A nanobody against a RelE/StbE toxin, substitution by substitution

A tyrosine on a helix of the target sat at the heart of this binding site, within reach of all three of the nanobody's binding loops. Around it lay hydrophobic side chains, a strand and several charged residues. The target was a Spirochaetota mRNA interferase toxin of the RelE/StbE family, from a type II toxin-antitoxin system.

The target sequence, which may be one domain of the protein: MTVKKYKINIYPSAEKDLLEIKEYFVNKLKTSPNNLFQKFYDSLDLLEFNPTIHSLVKDTYLNQLGYRMYPIDNFLVFYVIVNDEIQIHRFLYGKRDYLLIL

The starting nanobody, 123 residues long: QVQLQESGGGLVQAGGSLRLSCTTSGLTSSYYTLSWFRQAPGEEREFVGAINWLIGSTDYADSVKGRFTISRDNAKNTFYLQMNSLKTEDTAVYYCAATKRYLSSSASAMDYWGQGTQVTVSS

The predicted pose of the binder on its target:
């Protein structure tokens, strides 16, 4: 049985988000972000084989662009599916900012 | 085709230092974790340490913390294991490996393996 596998592409914007979160955990909170990032990587494994597991964003504009989102702890992951590629665009703190930032 | 190639192994006196290199090719995603494992004769492969290629976070086995350091050179697709204050119990074949899991210390989670390089620490 062959299951279609999508390619994960971490966009520079998401990479920057992840690095800022790492710096905040390490430098300000003085705690490890490793548990958070492990959950993120686990979520990417699921997306590779089930890219539509998470709902489209309900905001009309983001919905029309194809954005999907899902939570990890207090953060939201935003991605789109283009052909055989899952593009991870943002990794943001989950309160109130994503409509202004996307 | 993914390939991992270790280099830099050899004979060194206890208390000495050695740097291993792992050159990677064919890894199509930047979010891999690159790991070092080691195996002494008759033993199972033991986790030494890992670096996440995307974020740069590291993790180390307790037995090597403070003595070993992993670093990367993204421009050369290479990561390194700097081994200081070497002990005879560090004698092993050292392997580099890659996984899509974040900082995994499990050998069974590795997707790709190198061929290994011998490190021998004499007393």
């Amino acid at each position: 049985m062959t299951v279609k596998k999508y390619k994960i592409n971490i966009y520079p914007s998401a990479e920057k988000d992840l690095l800022e979160i790492k710096e905040y955990f390490v430098n300000k909170l003085k705690t490890s972000p490793n548990n958070l990032f492990q959950k993120f990587y686990d979520s990417l494994d699921l997306l590779e084989f089930n890219p539509t597991i998470h709902s489209l964003v309900k905001d009309t504009y983001l919905n029309q662009l194809g954005y999907r989102m899902y939570p990890i702890d207090n953060f939201l992951v935003f991605y789109v599916i283009v052909n055989d590629e899952i593009q991870i665009h943002r990794f943001l703190y989950g309160k109130r900012d994503y409509l202004l930032i996307l | 085709q993914v390939q991992l190639q270790e280099s830099g192994g050899g004979l060194v006196q206890a208390g000495g230092s050695l740097r291993l290199s792992c050159t990677t090719s064919g890894l199509t995603s930047s979010y891999y974790t690159l790991s070092w494992f080691r195996q002494a004769p008759g033993e199972e492969r033991e986790f030494v340490g890992a670096i996440n290629w995307l974020i740069g976070s590291t993790d180390y086995a307790d037995s090597v913390k403070g003595r070993f350091t992993i670093s990367r050179d993204n421009a050369k697709n290479t990561f390194y294991l700097q081994m200081n204050s070497l002990k005879t119990e560090d004698t092993a074949v050292y392997y580099c490996a890659a996984t899509k899991r974040y900082l995994s210390s499990s050998a069974s989670a590795m997707d790709y393996w190198g061929q290994g390089t011998q490190v021998t620490v004499s007393s």

However plausible they seem, the structures and binding effects here were all computed, and none was measured. Residues are numbered sequentially along each chain, without an antibody numbering scheme.

That central tyrosine was the target's Tyr41. From the nanobody's CDR1 loop, Tyr31 rested against it and against the target's Ile8, Ile10 and Leu44. In CDR2, Asn52 hydrogen bonded to Tyr41, Leu54 lay against Ile10 and Glu15, and Ile55 met Lys22 and Phe37. In CDR3, Lys100 and Arg101 faced an acidic patch made of the target's Asp42, Asp45 and Glu48, while Tyr102 lay across Asn34, Phe37, Gln38 and Tyr41. This design was the first lead, and all substitutions were made in the nanobody.

The first variant carried Leu54His and Leu103Asn, and owing to this pair the complex was predicted to weaken. Leu54 had covered the target's Ile10 and Glu15, whereas Leu103 had only grazed Asn34. A polar histidine may be a poor neighbor for an isoleucine, but the variant had no reliable pose in which to check that. The starting design remained the current lead.

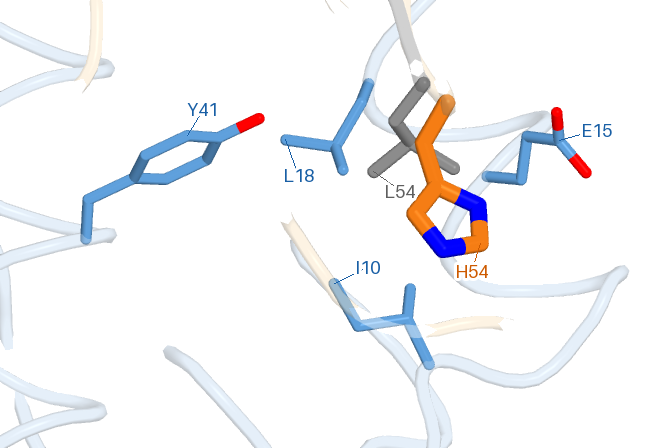
Leu54His beside the target's Ile10, Glu15, Leu18 and Tyr41, with the old side chain in gray, the new one in orange and target residues in blue. Here and below, any dashes link polar atoms that lie close in one sampled model; the description keeps to bonds found in a majority of the models.

Relative to the current lead, Ile55Pro with Lys100His made the nanobody a poorer predicted binder. Proline still leaned on the target's Lys22 and Phe37, but the backbone hydrogen bond to Lys22 disappeared. Histidine, shorter than lysine and mostly uncharged, gave up the salt bridge to the target's Glu48. The hydrogen bond to Tyr41 also passed from the nanobody's Asn52 to the backbone of Leu54. Either substitution could have been costly, and neither was kept.

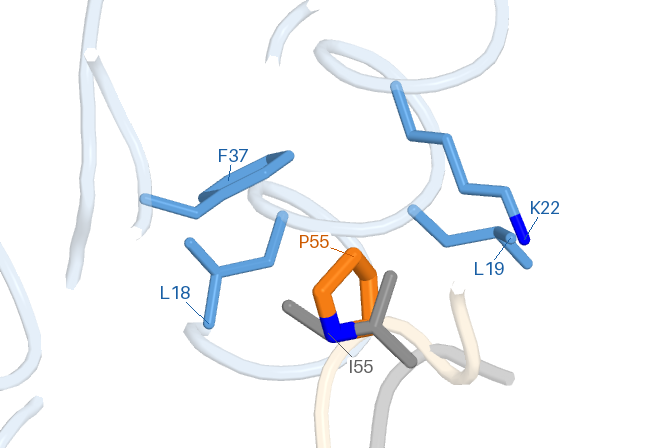
Ile55Pro with the target's Leu18, Leu19, Lys22 and Phe37.

Introduced into the current lead, Tyr31Pro and Gly56Ala produced a loss in predicted binding. Gly56 had scarcely reached the target's Lys22, but Tyr31 had spanned the hydrophobic surface from Ile8 to Leu44. No dependable pose emerged for this discarded variant, so it is only an inference that the small, rigid proline could not replace the aromatic ring.

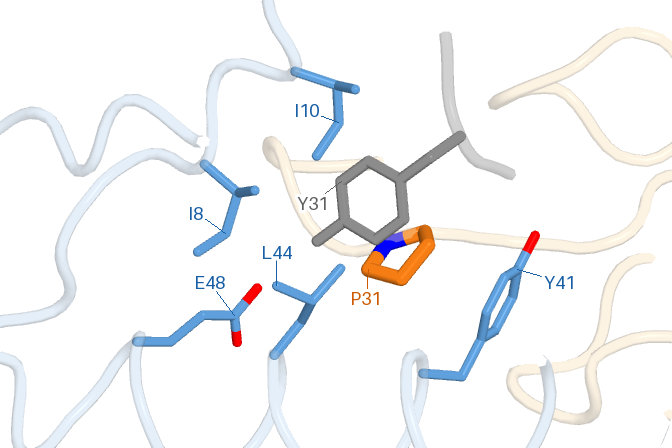
Tyr31Pro with the target's Ile8, Ile10, Tyr41, Leu44 and Glu48.

With Asn52Asp and Leu54Lys, the modelled complex weakened greatly, and the lead stood. Asn52 had hydrogen bonded to the target's Tyr41 and Leu54 had rested on Ile10 and Glu15, but the new side chains could not be placed with confidence. Although lysine could in principle pair with Glu15, bringing a charge against Ile10 may have cost more than it returned.

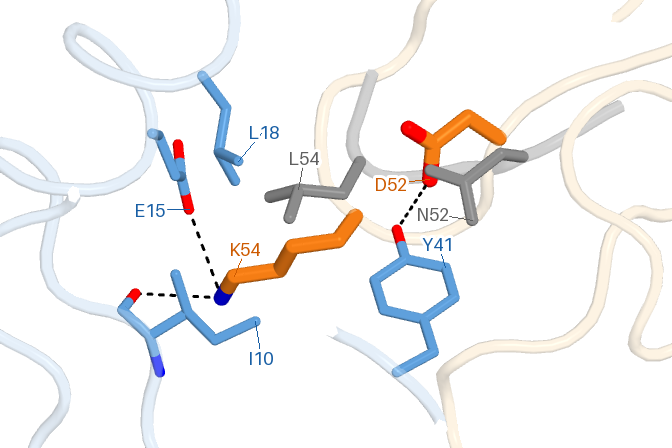
Leu54Lys and Asn52Asp near the target's Ile10, Glu15, Leu18 and Tyr41.

Ser57Asp and Tyr102Val made a poorer predicted binder than the current lead and were dropped. Asp57 turned a faint contact with the target's Lys22 into a salt bridge, and the nanobody's Lys100 gained one with Asp45. Val102 touched the same target residues as the tyrosine, exchanging a hydrogen bond to Asn34 for a backbone one to Gln38, while Ile55 stopped leaning on Lys22. The contacts alone do not explain the decline, though valine offers much less surface than a ring.

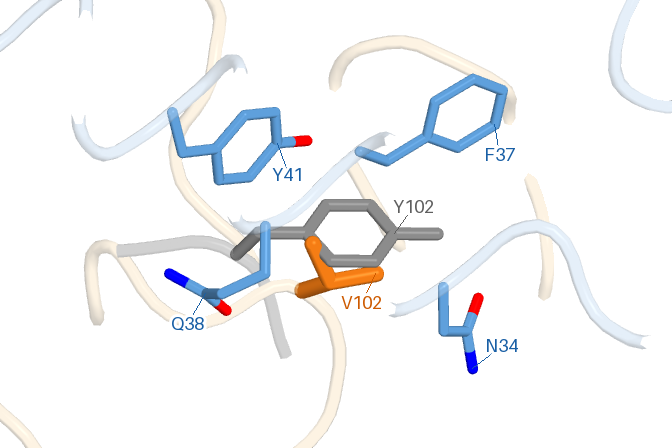
Tyr102Val against the target's Asn34, Phe37, Gln38 and Tyr41.

Putting Leu54Val and Tyr102Phe into the current lead brought a loss in computed binding. The shorter Val54 kept contact with the target's Glu15 but no longer reached Ile10. Phe102 preserved the ring's packing and made a backbone hydrogen bond to Gln38, but lacked the tyrosine's bond to Asn34. Both conservative changes gave something up, and neither was carried forward.

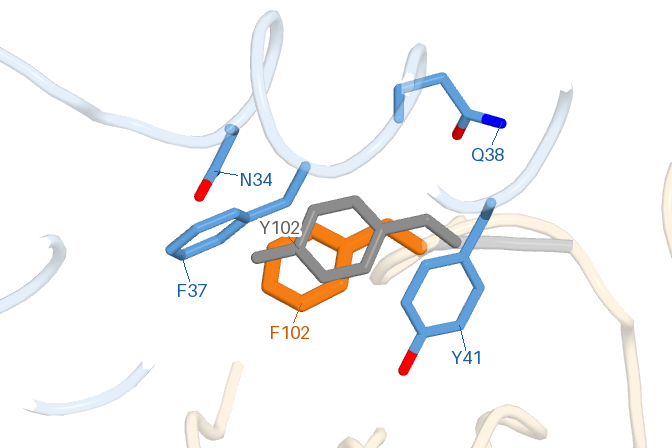
Tyr102Phe against the target's Asn34, Phe37, Gln38 and Tyr41.

Owing to Leu54Ile and Lys100Arg, the complex was predicted to strengthen. Isoleucine held on to the target's Ile10 and Glu15, as leucine had. Arg100 remained near the like charge of the target's Lys5, but formed salt bridges with Asp45 and Glu48, where lysine had reached only Glu48. Arginine's broad charged tip plausibly suits acids a helical turn apart, although its effect was not separated from that of Ile54. This variant became the current lead.

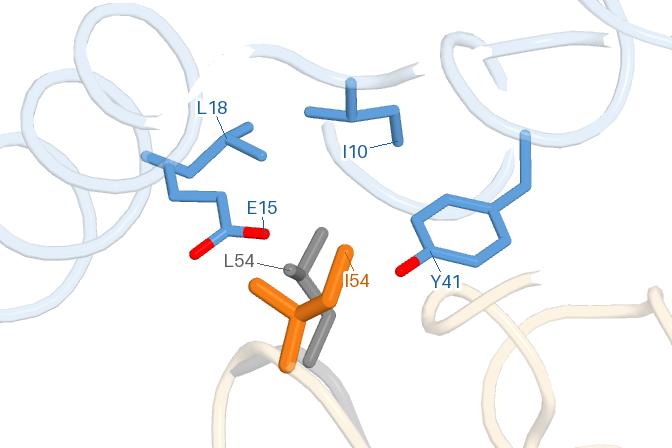
Leu54Ile beside the target's Ile10, Glu15, Leu18 and Tyr41.

Relative to that lead, Asn52Asp with Ile55Thr made the nanobody a far better predicted binder, and both were kept. Asp52 retained the hydrogen bond to the target's Tyr41 and now also pressed against it. Thr55 kept the backbone bond to Lys22 and the contact with Phe37, but no longer packed against Lys22. New hydrogen bonds joined the nanobody's Tyr31 to Asp45, Ser57 to Lys22 and the Tyr102 backbone to Gln38, while Arg101 lost its bridge to Asp45 and Tyr102 its bond to Asn34.

These scattered changes suggest that the whole interface settled differently. Asn52Asp had also appeared in a much weaker design alongside Leu54Lys, so one paired result was no verdict on it.

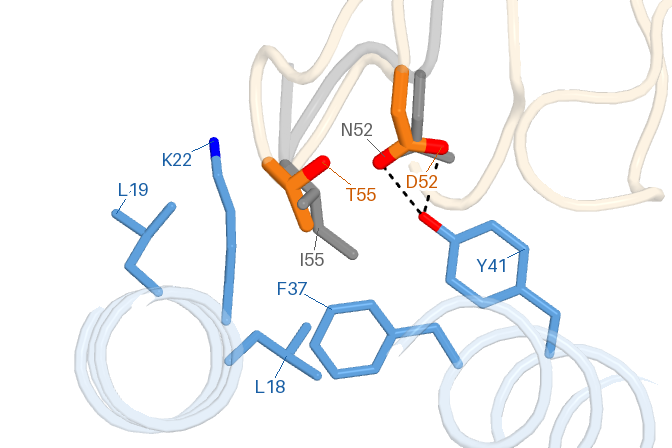
Ile55Thr and Asn52Asp with the target's Leu18, Leu19, Lys22, Phe37 and Tyr41.

Introduced into the new lead, Thr55Leu and Tyr102Ser produced a large loss in predicted binding and were set aside. Thr55 and Tyr102 had both touched the target's Phe37, so this pair altered neighboring parts of the interface. The resulting pose was uncertain, but serine was probably too small to cover the helix from Asn34 to Tyr41.

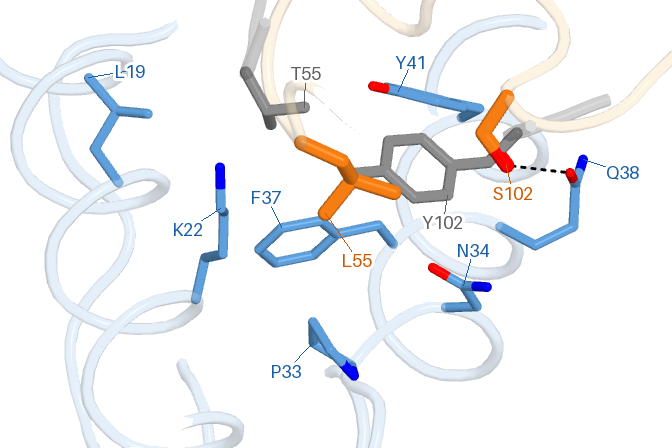
Tyr102Ser and Thr55Leu among target residues including Lys22, Asn34, Phe37, Gln38 and Tyr41.

With Ser57Asp and Arg100Lys, the computed complex weakened sharply, leaving the lead unchanged. Asp57 replaced serine's hydrogen bond to the target's Lys22 with a salt bridge and packing. Lys100 kept Glu48 but lost arginine's bridge to Asp45 and a backbone hydrogen bond to Gln38 seen in this comparison. That fits a preference for arginine at 100. Yet both variants containing Asp57 had fallen behind, so its attractive-looking salt bridge may have hidden a cost.

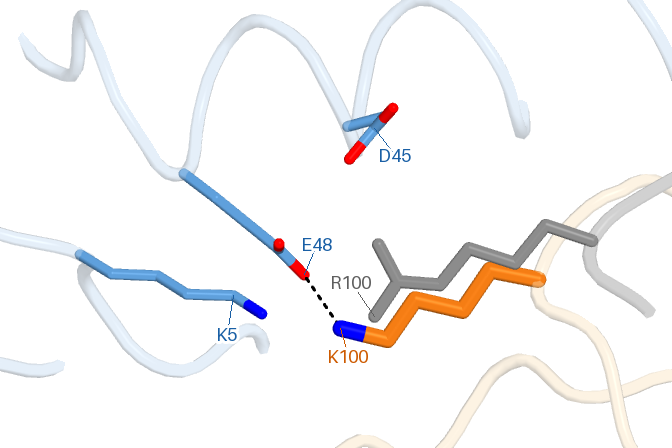
Arg100Lys near the target's Lys5, Asp45 and Glu48.

Compared with the current lead, Thr55Ser and Tyr102His gave a far poorer predicted binder, which was not kept. Serine lacks threonine's methyl group, and histidine is smaller and more polar than tyrosine. Both changes may have thinned the hydrophobic cover over the target's Phe37, though there was no trustworthy pose to confirm it.

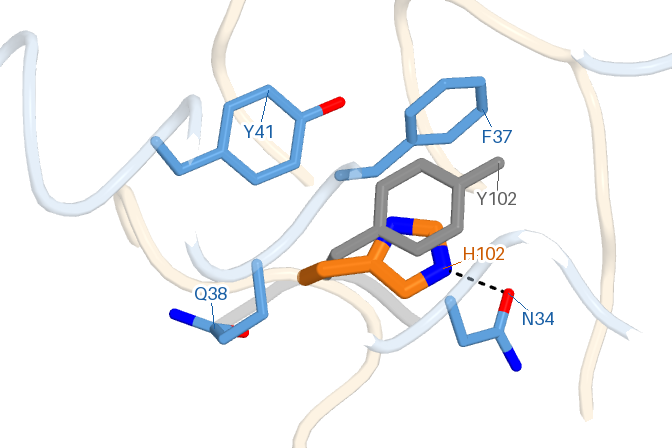
Tyr102His with the target's Asn34, Phe37, Gln38 and Tyr41.

Adding Tyr32Phe and Arg101Thr to the current lead caused a large drop in modelled binding. Position 32 only brushed the target's Tyr41 with either ring. Arg101 had lain against Gln38 and paired with Asp42, whereas threonine hardly reached Gln38 and had no charge to offer. The nanobody also lost Asp52's packing on Tyr41 and its hydrogen bonds from Ser57 to Lys22 and from the Tyr102 backbone to Gln38. The missing salt bridge was a likely contributor, and the lead stayed.

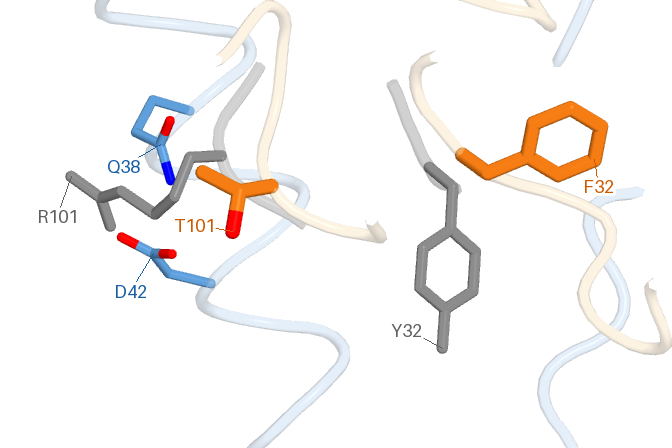
Arg101Thr and Tyr32Phe, shown with the target's Gln38 and Asp42.

Owing to Trp53Arg and Gly56Asp, the predicted complex strengthened. Trp53 had made no consistent contact, but arginine formed a salt bridge with the target's Glu15. Asp56, like glycine before it, only skimmed Lys22. The nanobody's Ser30 gained hydrogen bonds to the target backbone at Ile8 and Ile10, while Tyr31 lost one to Glu48 that the lead showed in this comparison. Giving an idle position a charged partner is a reasonable explanation, though Arg53 was never tested alone. Both substitutions entered the current lead.

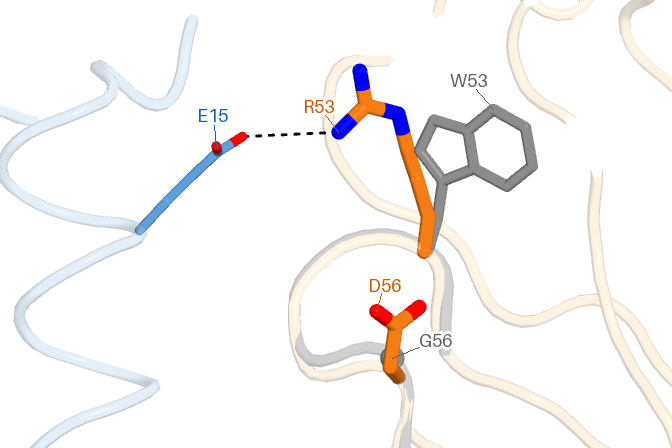
Trp53Arg and Gly56Asp, shown with the target's Glu15.

Relative to this lead, Tyr32Ile with Tyr102Ser made the nanobody a much poorer predicted binder, and the pair was rejected. Tyr32 had been marginal at the target's Tyr41, while Tyr102 had lain along the helix. As with the earlier Ser102 variant, no convincing pose was found, which adds to the suspicion that the large ring at 102 mattered.

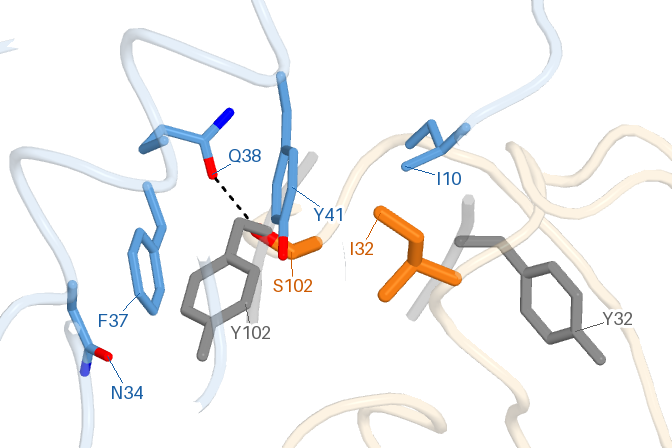
Tyr102Ser and Tyr32Ile with the target's Ile10, Asn34, Phe37, Gln38 and Tyr41.

Introduced into the current lead, Tyr31Phe and Arg101Phe produced a large loss in expected binding. Tyr31 had combined hydrophobic packing with a hydrogen bond to the target's Asp45, but Phe31 held no lasting contact. Arg101, which in this lead bridged Asp42 and Asp45, gave way to a ring that only grazed Asp45. The nanobody appeared to shift: Tyr32 met the target's Ile10 and Tyr41, Thr55 met Leu18, and the bonds from Ser30 and Arg53 vanished. Removing polar anchors may have let it slide, and neither change was kept.

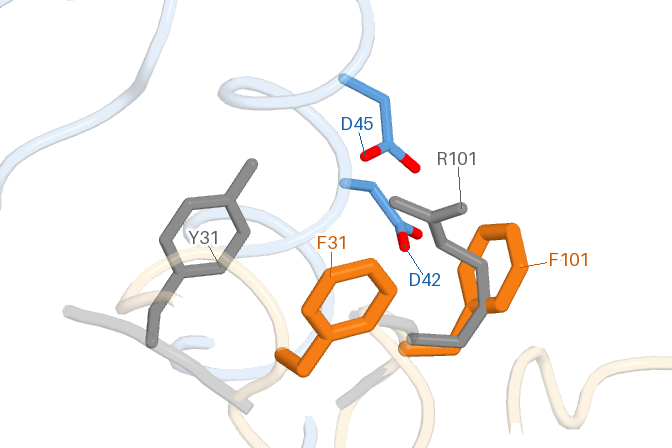
Tyr31Phe and Arg101Phe with the target's Asp42 and Asp45, the old binder laid onto the new pose.

With Tyr32Gly and Arg100His, the modelled complex became far weaker, and the lead held. Histidine touched and hydrogen bonded to the target's Asp45, but arginine's salt bridges to Asp45 and Glu48 were gone. Position 32 stayed peripheral, although glycine may have loosened CDR1: Ser29 took over Ser30's bonds to the target strand, and Tyr31 lost contact with Ile8.

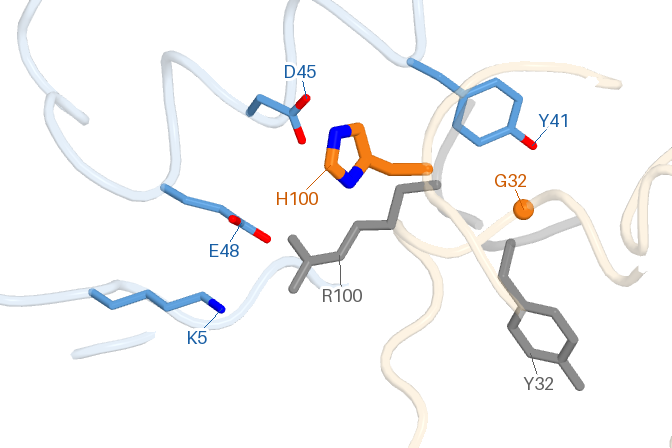
Arg100His and Tyr32Gly with the target's Lys5, Tyr41, Asp45 and Glu48.

Against the current lead, Tyr31Trp and Arg100Trp made a far poorer predicted binder. Trp31 maintained none of the tyrosine's contacts, and Trp100 traded the salt bridges for a glancing touch on the target's Tyr41. The nanobody's Tyr102 regained a hydrogen bond to Asn34, but Ser30 lost its bond to Ile10. The bulky rings probably fitted poorly, and neither could answer the acidic patch with a charge.

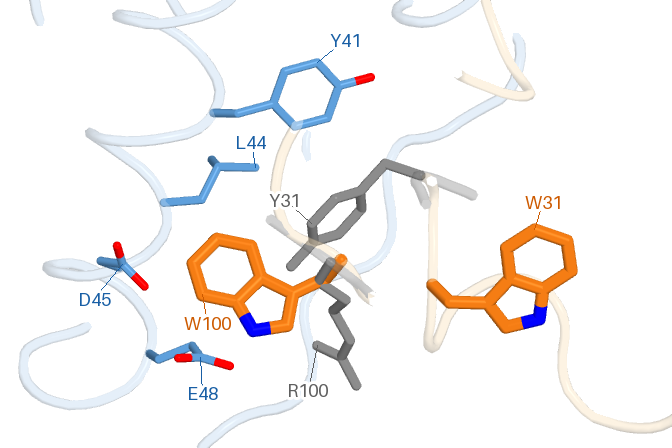
Tyr31Trp and Arg100Trp with the target's Tyr41, Leu44, Asp45 and Glu48.

The best design overall was therefore the lead carrying Asn52Asp, Trp53Arg, Leu54Ile, Ile55Thr, Gly56Asp and Lys100Arg. It was predicted to bind far better than the starting nanobody, with a confidently modelled interface.

Its sequence: QVQLQESGGGLVQAGGSLRLSCTTSGLTSSYYTLSWFRQAPGEEREFVGAIDRITDSTDYADSVKGRFTISRDNAKNTFYLQMNSLKTEDTAVYYCAATRRYLSSSASAMDYWGQGTQVTVSS

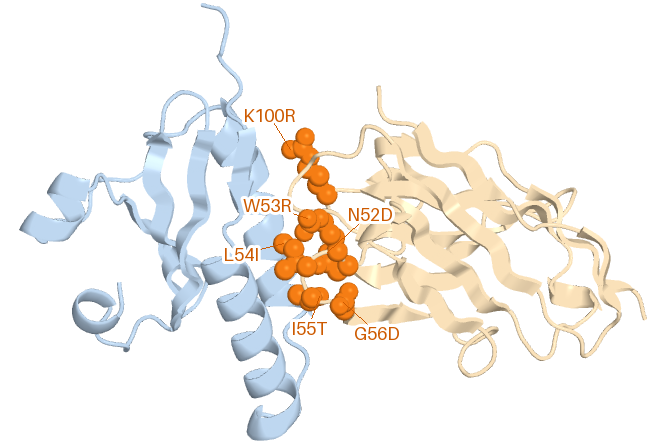
The whole final complex, with the target in pale blue, the nanobody in pale orange and side chains that differ from the start as orange spheres.

For this target, the predictions favored tyrosines at nanobody positions 31 and 102, the first covering the target's Ile8, Ile10, Tyr41 and Leu44 and the second the helix from Asn34 to Tyr41. They favored arginines opposite the target's acids, with 100 facing Asp45 and Glu48, 101 facing Asp42 and Asp45, and 53 facing Glu15. In CDR2, the preferred combination put aspartate at 52 against Tyr41, isoleucine at 54 against Ile10, Glu15 and Leu18, and threonine at 55 against Phe37. Serines at 30 and 57 supplied hydrogen bonds to the target's strand and to Lys22.

The predictions went against variants that replaced either key tyrosine, even with another aromatic, removed the positive charge at 100 or 101, made position 54 shorter or polar, or put aspartate at 57. Because substitutions always came in pairs, each single-position preference remains an inference. Taken together, they favored a binder that kept its aromatic packing around the target's Tyr41 and reached the surrounding acids with long, positively charged side chains.